The target is the WG containing repeat-containing protein from Chryseolinea serpens.

Target sequence: MHPEDQNRFRIVDGDRIGFINTFGEVVIAPVFRNANTFSEGLCAARKNGLFGFIDVQGNFVIPPQFDFATQFNEGFAIAFKNGKSFYIDRNGNSPFHNPFQTIRAFQNGRAYVTTYSEKMGVINIKGELLIDTVFSQIDKMIDHRAIVRACRMIPV

Starting minibinder sequence: MKEIKFNNVKLISAKRKKDKDGDEYIVVEYIDENKKKKKYKMYKDLEKKDFEFFLEYLKDLGVFKEE

The two are predicted to dock like this:
């Protein structure tokens, strides 16, 4: 037993997913039909048809409640519920007023967003706009590479 | 098309596509709670680990179509 080892690696046994540590010991038995990889100490896992987040011991710390959820990146994950997407923090709370139609994962302290009028902008980890949502639908339709380049070139 | 429910939304389809620059994305069409058709896109480059997990999940749900 290596209880100090907090590393978790996804394994598949039949149609179920569990997790081993660095020493190859099964720490979380293969009981999940759907489970992501661990990121920032949490992993999206499905129970009773809904996603929540488990800790490295396999205990739900955010109860199953989402239709889908992404990994945590820079303190936030994206959750989907009732046809809507929103950011959540590690407690499962939505920390931002979300006026946006679409949102994306945080990378390098920034995230790309669009409004319901299909204008694009960039926010920081406090939810503050760094680039106002003034780009038109035509700019968004050019491709996602323009968005990626803009996001990479903007100082945070 | 089989009707697949997703917590008060109705999934229509999910497809893996490439844009004109060769970048891969998954697009999911669904009908939201207000009976409006919506799309969600996830690009492989920006959301690498979530892309593979989302694809795996959509295939498990039976809504994924290769085109």
């Amino acid at each position: 037993m290596h209880p100090e080892d907090q590393n978790r690696f996804r394994i598949v046994d039949g149609d179920r997913i569990g997790f081993i540590n660095t020493f190859g010991e099964v720490v979380i038995a293969p009981v999940f039909r759907n489970a992501n990889t661990f990121s920032e100490g949490l992993c999206a896992a499905r129970k009773n048809g809904l996603f929540g987040f488990i800790d490295v011991q396999g205990n739900f710390v955010i109860p199953p409640q989402f239709d889908f959820a992404t990994q945590f990146n820079e303190g936030f994950a994206i959750a989907f519920k009732n046809g809507k997407s929103f950011y959540i923090d590690r407690n499962g709370n939505s920390p931002f007023h979300n006026p946006f139609q679409t949102i994306r994962a945080f990378q390098n302290g920034r995230a790309y967003v669009t409004t319901y009028s299909e204008k694009m902008g960039v926010i920081n980890i406090k939810g503050e706009l760094l680039i106002d949502t003034v780009f038109s639908q035509i700019d968004k339709m050019i491709d996602h590479r323009a968005i990626v380049r803009a996001c990479r070139m903007i100082p945070v | 098309m089989k009707e697949i429910k997703f917590n008060n939304v109705k999934l229509i389809s999910a497809k893996r596509k490439k844009d004109k620059d060769g970048d891969e994305y998954i697009v999911v069409e669904y009908i939201d709670e207000n009976k409006k058709k919506k799309k969600y896109k996830m690009y492989k480059d920006l959301e690498k680990k979530d892309f593979e997990f989302f694809l795996e999940y959509l295939k498990d749900l039976g809504v994924f179509k290769e085109e």

Every structure and effect reported here comes from a computed model of the interface, not from measurement.

The first variant is E33V + Y40S + L46P + D60W. In the starting parent, the binder's helix residue D60 forms a salt bridge with target R33 and a hydrogen bond with N34. Binder Y40, on a strand, rests against target F80, while loop residues L46 and E33 meet target R104 and Q107 and graze N82, respectively. The result is a large predicted loss, with no reliable binding pose. Tryptophan cannot replace the charge of D60, and proline may distort its loop, but the four effects cannot be separated.

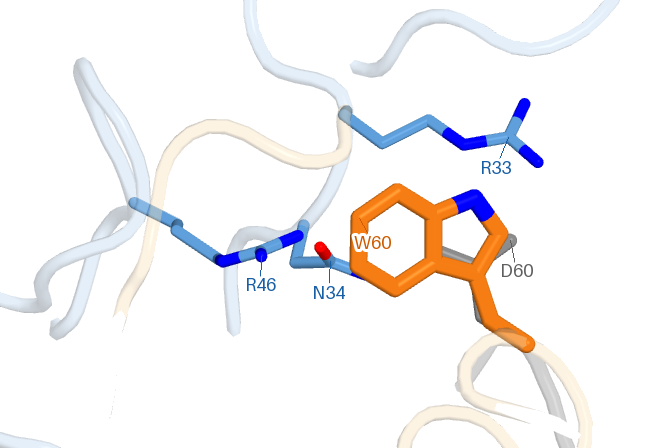
D60W overlaid on the parent's pose near target R33, N34 and R46, with the old side chain gray, the new one orange and target residues blue. These views use one predicted model apiece and draw its polar contacts as dashes; the text goes by what most predictions agree on, which may be fewer bonds.

D21S + L46Q + F53R + E56Y alters two loop and two helix positions. On the helix, F53 lies against target N34, A35, N36, F51 and F68, and E56 pairs with target R10; in the loops, D21 touches target R145 and L46 touches R104. Predicted affinity falls sharply, and the binder cannot be placed with confidence. Plausibly, arginine brings charge into a partly aromatic site just as tyrosine removes a salt bridge.

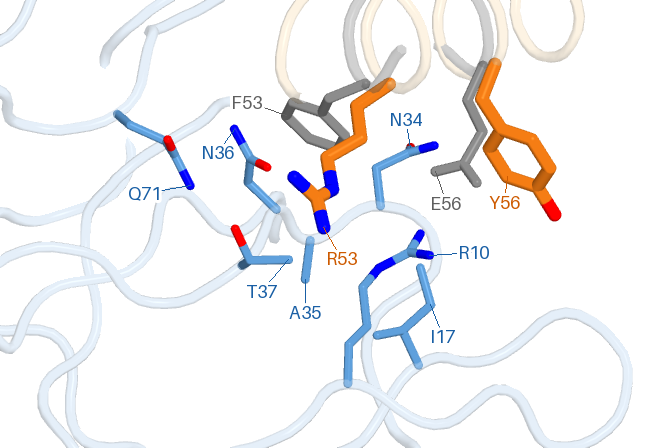
F53R + E56Y on the parent's pose, with target R10, N34, A35 and N36.

In D23N + Y43L + E47W + Y57E, the helix loses Y57, which contacts target N34, R46, F51 and F68. Binder D23 and E47 form salt bridges with target R145 and R104, respectively, and binder Y43 brushes R104. The combination is computed to be strongly unfavorable. No dependable pose emerges, perhaps because an aromatic contact and both charge pairs are removed together.

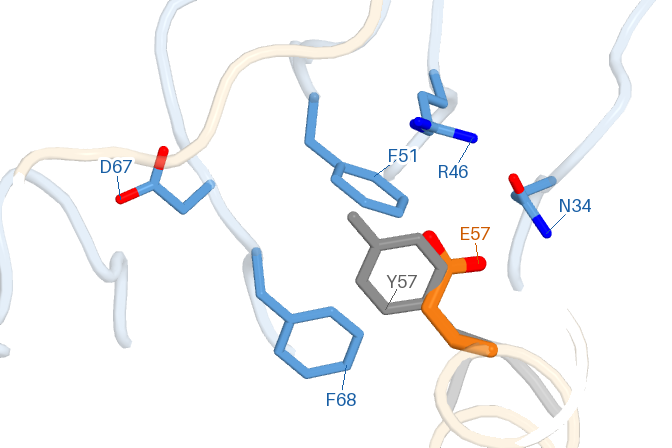
Y57E on the parent's pose, among target N34, R46, F51 and F68.

F6R + Y43L + L46D + D50Q lengthens helix residue D50, which hydrogen bonds to target N36 and the backbone of Q71. The loop edits replace F6, against target D67, and Y43 and L46, near target R104. The predicted effect is strongly negative, leaving the pose uncertain. Glutamine may overreach the partners of D50, although the loop edits could equally be responsible.

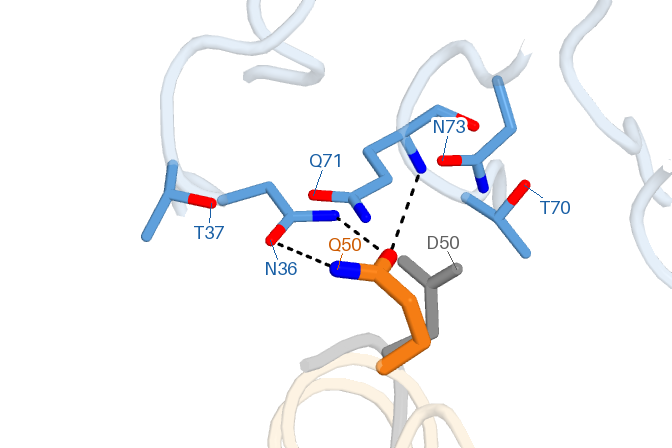
D50Q beside target N36, T70 and Q71.

F54Y adds a hydroxyl to a ring on the binder's helix that sits against target F68. The modelled interface deteriorates severely, and no credible pose remains. This contact probably lacks either the room or the hydrogen bond partner that the hydroxyl would need.

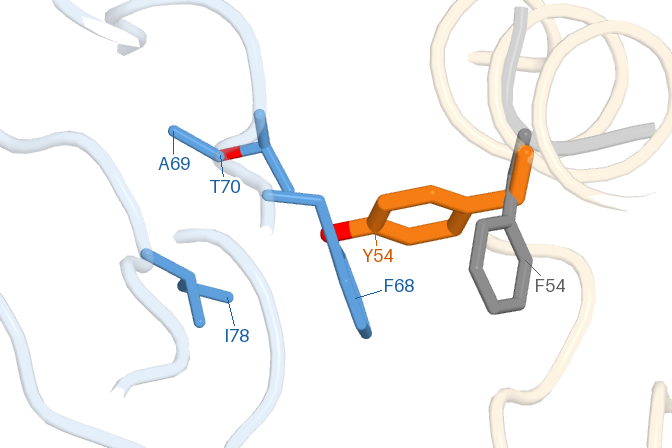
F54Y with target F68, A69, T70 and I78.

D60L replaces the helix carboxylate that engages target R33 and N34 with a nonpolar group of similar shape. Predicted affinity drops steeply, with no settled pose. Since leucine can form neither the salt bridge nor the hydrogen bond, the polar chemistry of D60 appears to matter more than the space it fills.

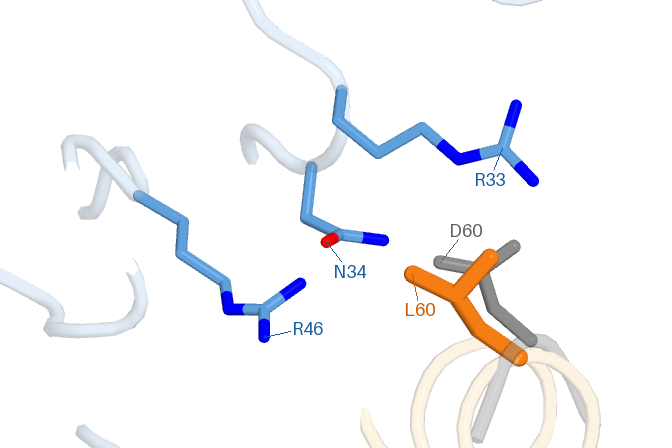
D60L on the parent's pose, facing target R33, N34 and R46.

N7H + E33N + Y43N + D60S puts serine at the same position and changes three loop residues. Binder N7 hydrogen bonds to target D67, whereas E33 and Y43 only skim the target. A large predicted loss follows, and the binder's placement is unresolved. Serine is polar but short and uncharged, so losing the pairing with target R33 is a likely contributor.

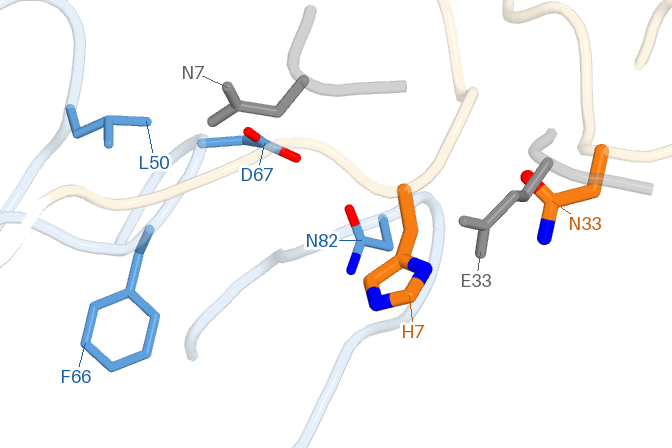
N7H + E33N on the parent's pose, near target L50, D67 and N82.

F6L exchanges the loop ring that lies against target D67 for a smaller aliphatic side chain. The edit is computed to be favorable, and this variant becomes the parent. L6 touches D67 just as F6 did, so the contacts do not explain the gain.

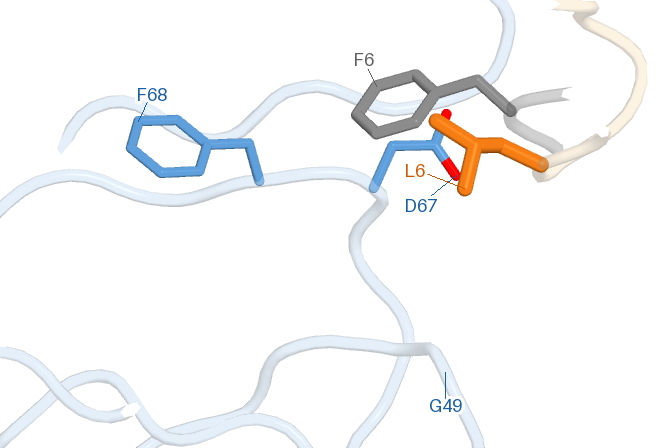
F6L beside target G49, D67 and F68.

M42W + Y43S + F53L + Y57W resizes both helix aromatics that cover target N34, F51 and F68. In this parent, binder Y57 also hydrogen bonds to the backbone of target D67, M42 grazes target F68, and Y43 meets target H144. The predicted effect is heavily negative, without a trustworthy pose. Leucine may underfill one site while tryptophan crowds the next, though neither is tested alone.

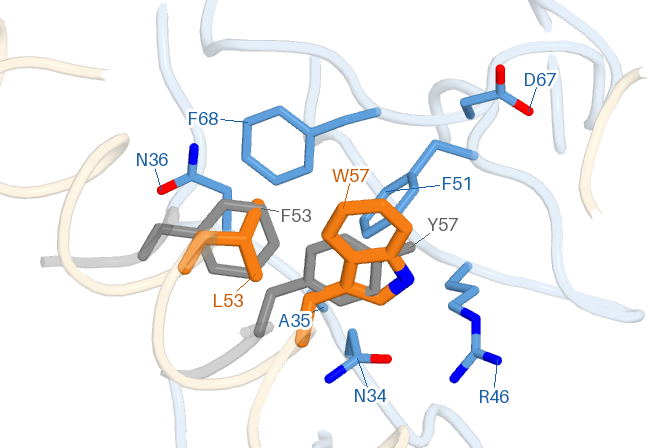
F53L + Y57W against target N34, R46, F51 and F68.

D32S + K41F + D50N + F54L changes two strand residues with no lasting target contact, along with helix residues D50, at target N36, T70 and Q71, and F54, at target F68. Predicted affinity rises, and all four edits are carried forward. The pose shifts: binder F41 and K39 now lie against target F80, and K39 hydrogen bonds to the backbone of target G83. N50 keeps the hydrogen bonds to N36 and Q71, and L54 still meets F68. Meanwhile, binder L6 and N7 lose their hold on target D67, and binder K44 approaches the like charge of target R104. The new aromatic contact at F80 may outweigh these costs, but no single edit can be credited.

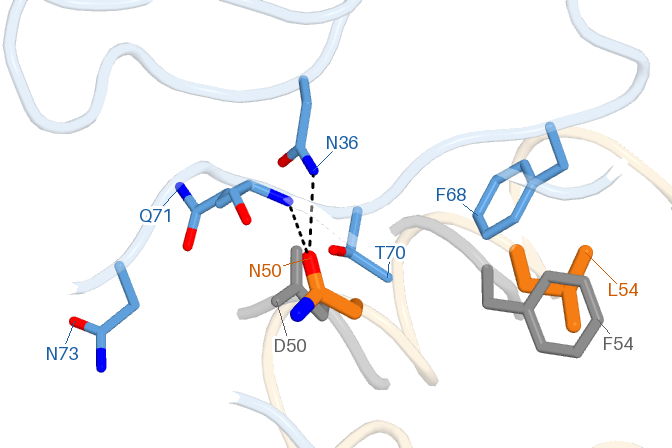
D50N + F54L with target N36, F68, T70 and Q71.

V9S places a small polar residue at a loop position in marginal contact with target D67 and N82. Predicted affinity is essentially unchanged, so the parent is retained. S9 makes no persistent contact and binder N8 leaves target N82, suggesting that these peripheral contacts contribute little.

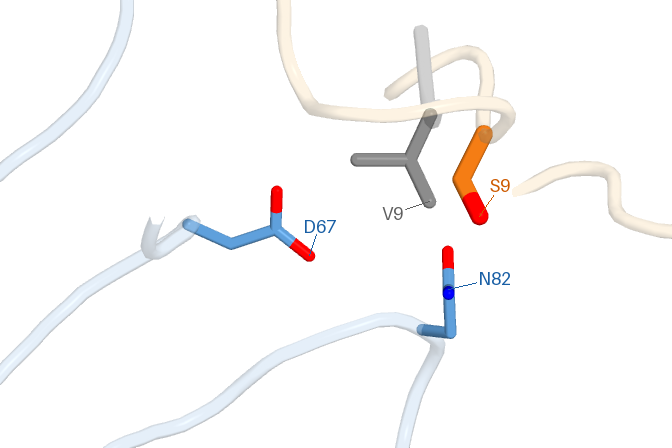
V9S near target D67 and N82.

K49Q substitutes a neutral amide for the helix lysine that leans on target Q71. The modelled interface improves, making this variant the new parent. Q49 keeps the Q71 contact, adds one with target T37 and hydrogen bonds to target N36, although binder N8 loses touch with target N82. An amide can both donate and accept hydrogen bonds, which probably suits this uncharged polar patch, where binder N50 already engages N36.

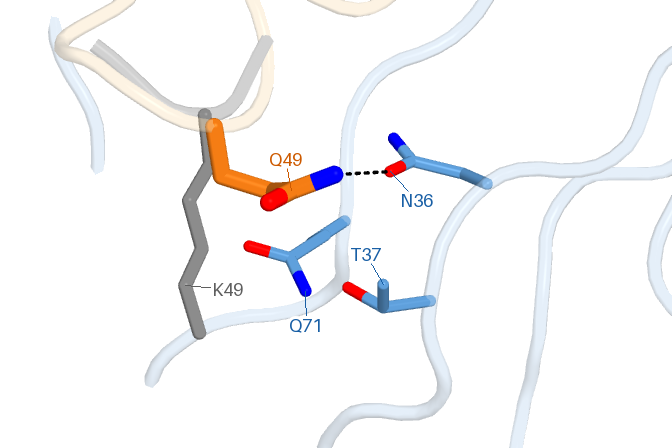
K49Q beside target N36, T37 and Q71.

Y30I + E47Q + F53L + L54V shrinks both F53 and L54, the helix neighbors that share target F68. It also replaces strand residue Y30, against target G83, and loop residue E47, just within reach of target Q107. The outcome is a large predicted loss with no well-defined pose. Smaller side chains may cover the target's aromatic patch poorly, and valine is also less suited to a helix than leucine.

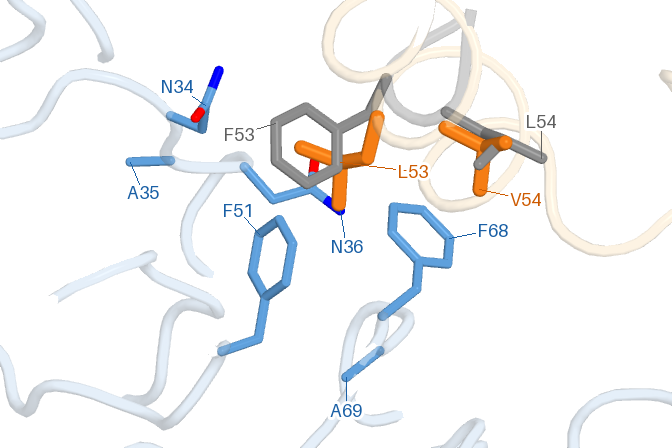
F53L + L54V on the parent's pose, over target N34, A35, N36, F51 and F68.

Y40F removes the hydroxyl from a strand residue that, in this parent, has no stable contact with the target. The predicted effect is neutral, and the edit is not kept. F40 likewise finds no steady partner, consistent with a position that now lies outside the interface.

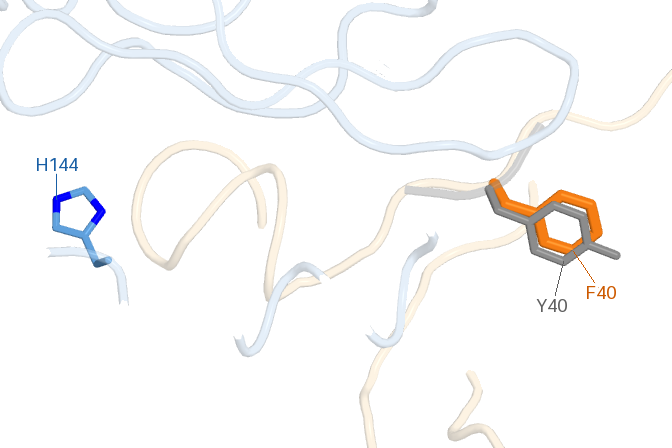
Y40F shown with target H144.

N7T alters a loop residue that now rests on target L50. The edit is computed to make little difference, and the parent stands. T7 contacts and hydrogen bonds to target D67, and binder S32 gains a hydrogen bond to target N82. Such bonds at the edge of an interface may do little more than replace bonds to water.

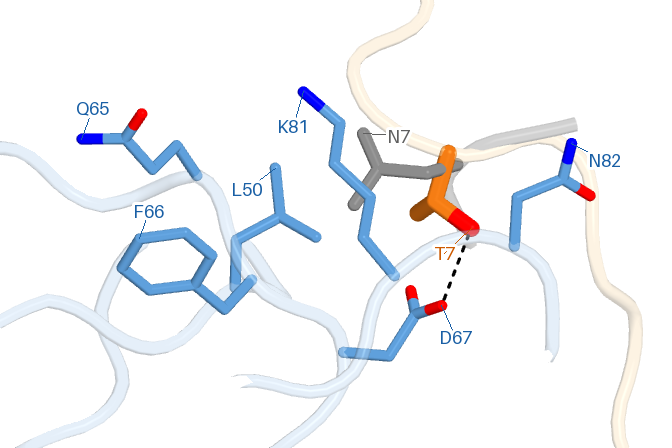
N7T among target L50, D67 and N82.

F53Y adds a hydroxyl to the helix ring seated among target N34, A35, N36, F51 and F68. Predicted affinity falls a long way. Y53 hydrogen bonds to the backbone of A35, but the pose shifts and its contact with N34 disappears. The site seems to fit phenylalanine so closely that accommodating the hydroxyl costs more than the new bond returns.

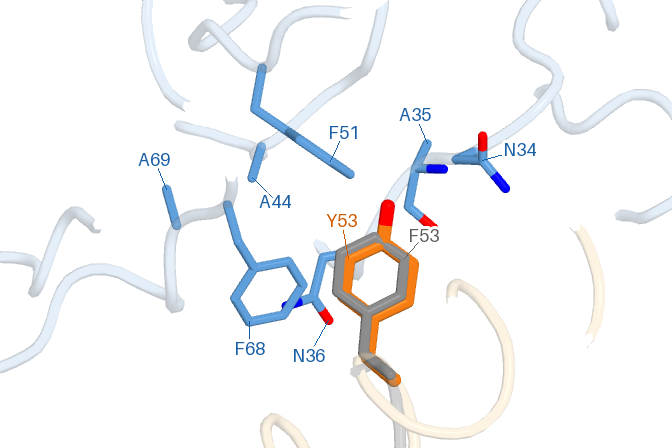
F53Y with target N34, A35, N36, F51 and F68.

F53E trades that same ring, with its contacts on target F51, F68 and the N34 to N36 loop, for a carboxylate. This is computed to be highly unfavorable, and no convincing pose is found. The likely cause is the loss of aromatic packing combined with the cost of burying a charge.

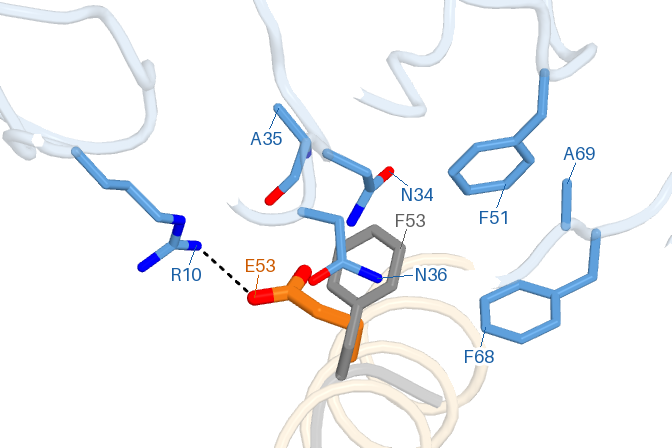
F53E with target R10, N34, N36, F51 and F68.

Y57I replaces the helix tyrosine that contacts target N34, F51 and F68 and both touches and hydrogen bonds to target R46. The result is a predicted loss, though a smaller one than for the single edits at position 53. I57 retains N34, F51 and F68 but no longer reaches R46, and binder D60 stops packing against target R33. New hydrogen bonds from binder N8 to target Q65 and D67 do not compensate. Isoleucine apparently supplies some of the nonpolar surface, while engaging R46 takes the length and hydroxyl of tyrosine.

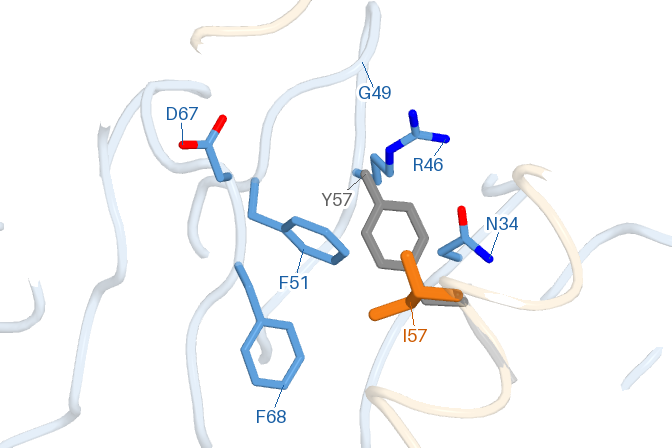
Y57I beside target N34, R46, F51 and F68.

L6H + K20L + D45F + Q49N edits three loop residues and shortens the helix amide that meets target N36, T37 and Q71. Binder D45 forms a salt bridge with target R104, L6 lightly touches target G49 and D67, and K20 has no regular partner. The modelled interface deteriorates greatly. H6 makes no lasting contact, L20 reaches target M141, and F45 lies against target I103 and R104 without the charge pairing. N49 hydrogen bonds to N36 and Q71 but loses T37. The added nonpolar contacts may be a poor exchange for the salt bridge and the reach of glutamine, though the edits are not isolated.

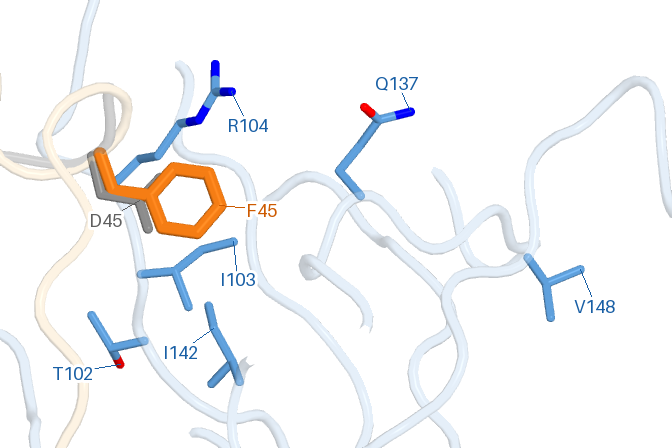
D45F near target T102, I103 and R104.

The best design overall is the parent established by K49Q. It carries F6L + D32S + K41F + K49Q + D50N + F54L and shows a large predicted gain over the starting design, with a confidently modelled interface.

Final sequence: MKEIKLNNVKLISAKRKKDKDGDEYIVVEYISENKKKKKYFMYKDLEKQNFEFLLEYLKDLGVFKEE

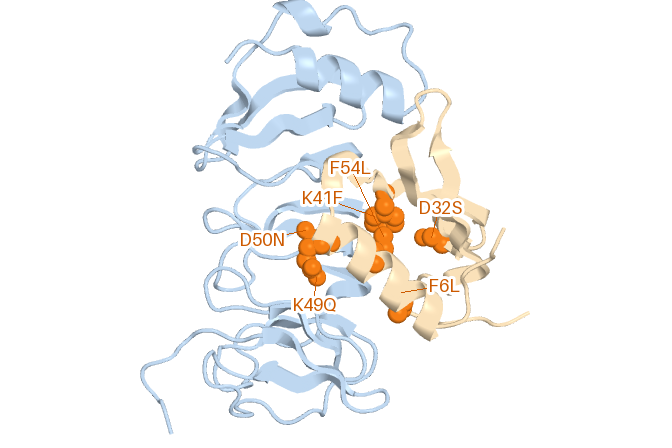
The whole final complex, with the target pale blue, the binder pale orange and side chains that differ from the start as orange spheres.

The predictions favor a binder whose helix covers target F51 and F68 with closely fitted side chains: phenylalanine at 53, a nonpolar residue such as leucine or phenylalanine at 54, and tyrosine at 57, where it also reaches target R46. Around this core they favor matched polar groups, namely aspartate at 60 for target R33 and N34, glutamine at 49 for target N36, T37 and Q71, and a short hydrogen bonding residue such as asparagine at 50. The best design also pairs binder E56 and D45 with target R10 and R104 and sets binder F41 against target F80, although these positions are varied only in combination. Leucine is preferred to phenylalanine at binder position 6 for reasons the contacts leave open, while the single edits at 7, 9 and 40 make little difference. The predictions disfavor adding a hydroxyl at 53 or 54, placing a charge at 53, shortening 57 and removing the carboxylate at 60, and they give no reason to trade the fit of the helix for extra hydrogen bonds at the periphery.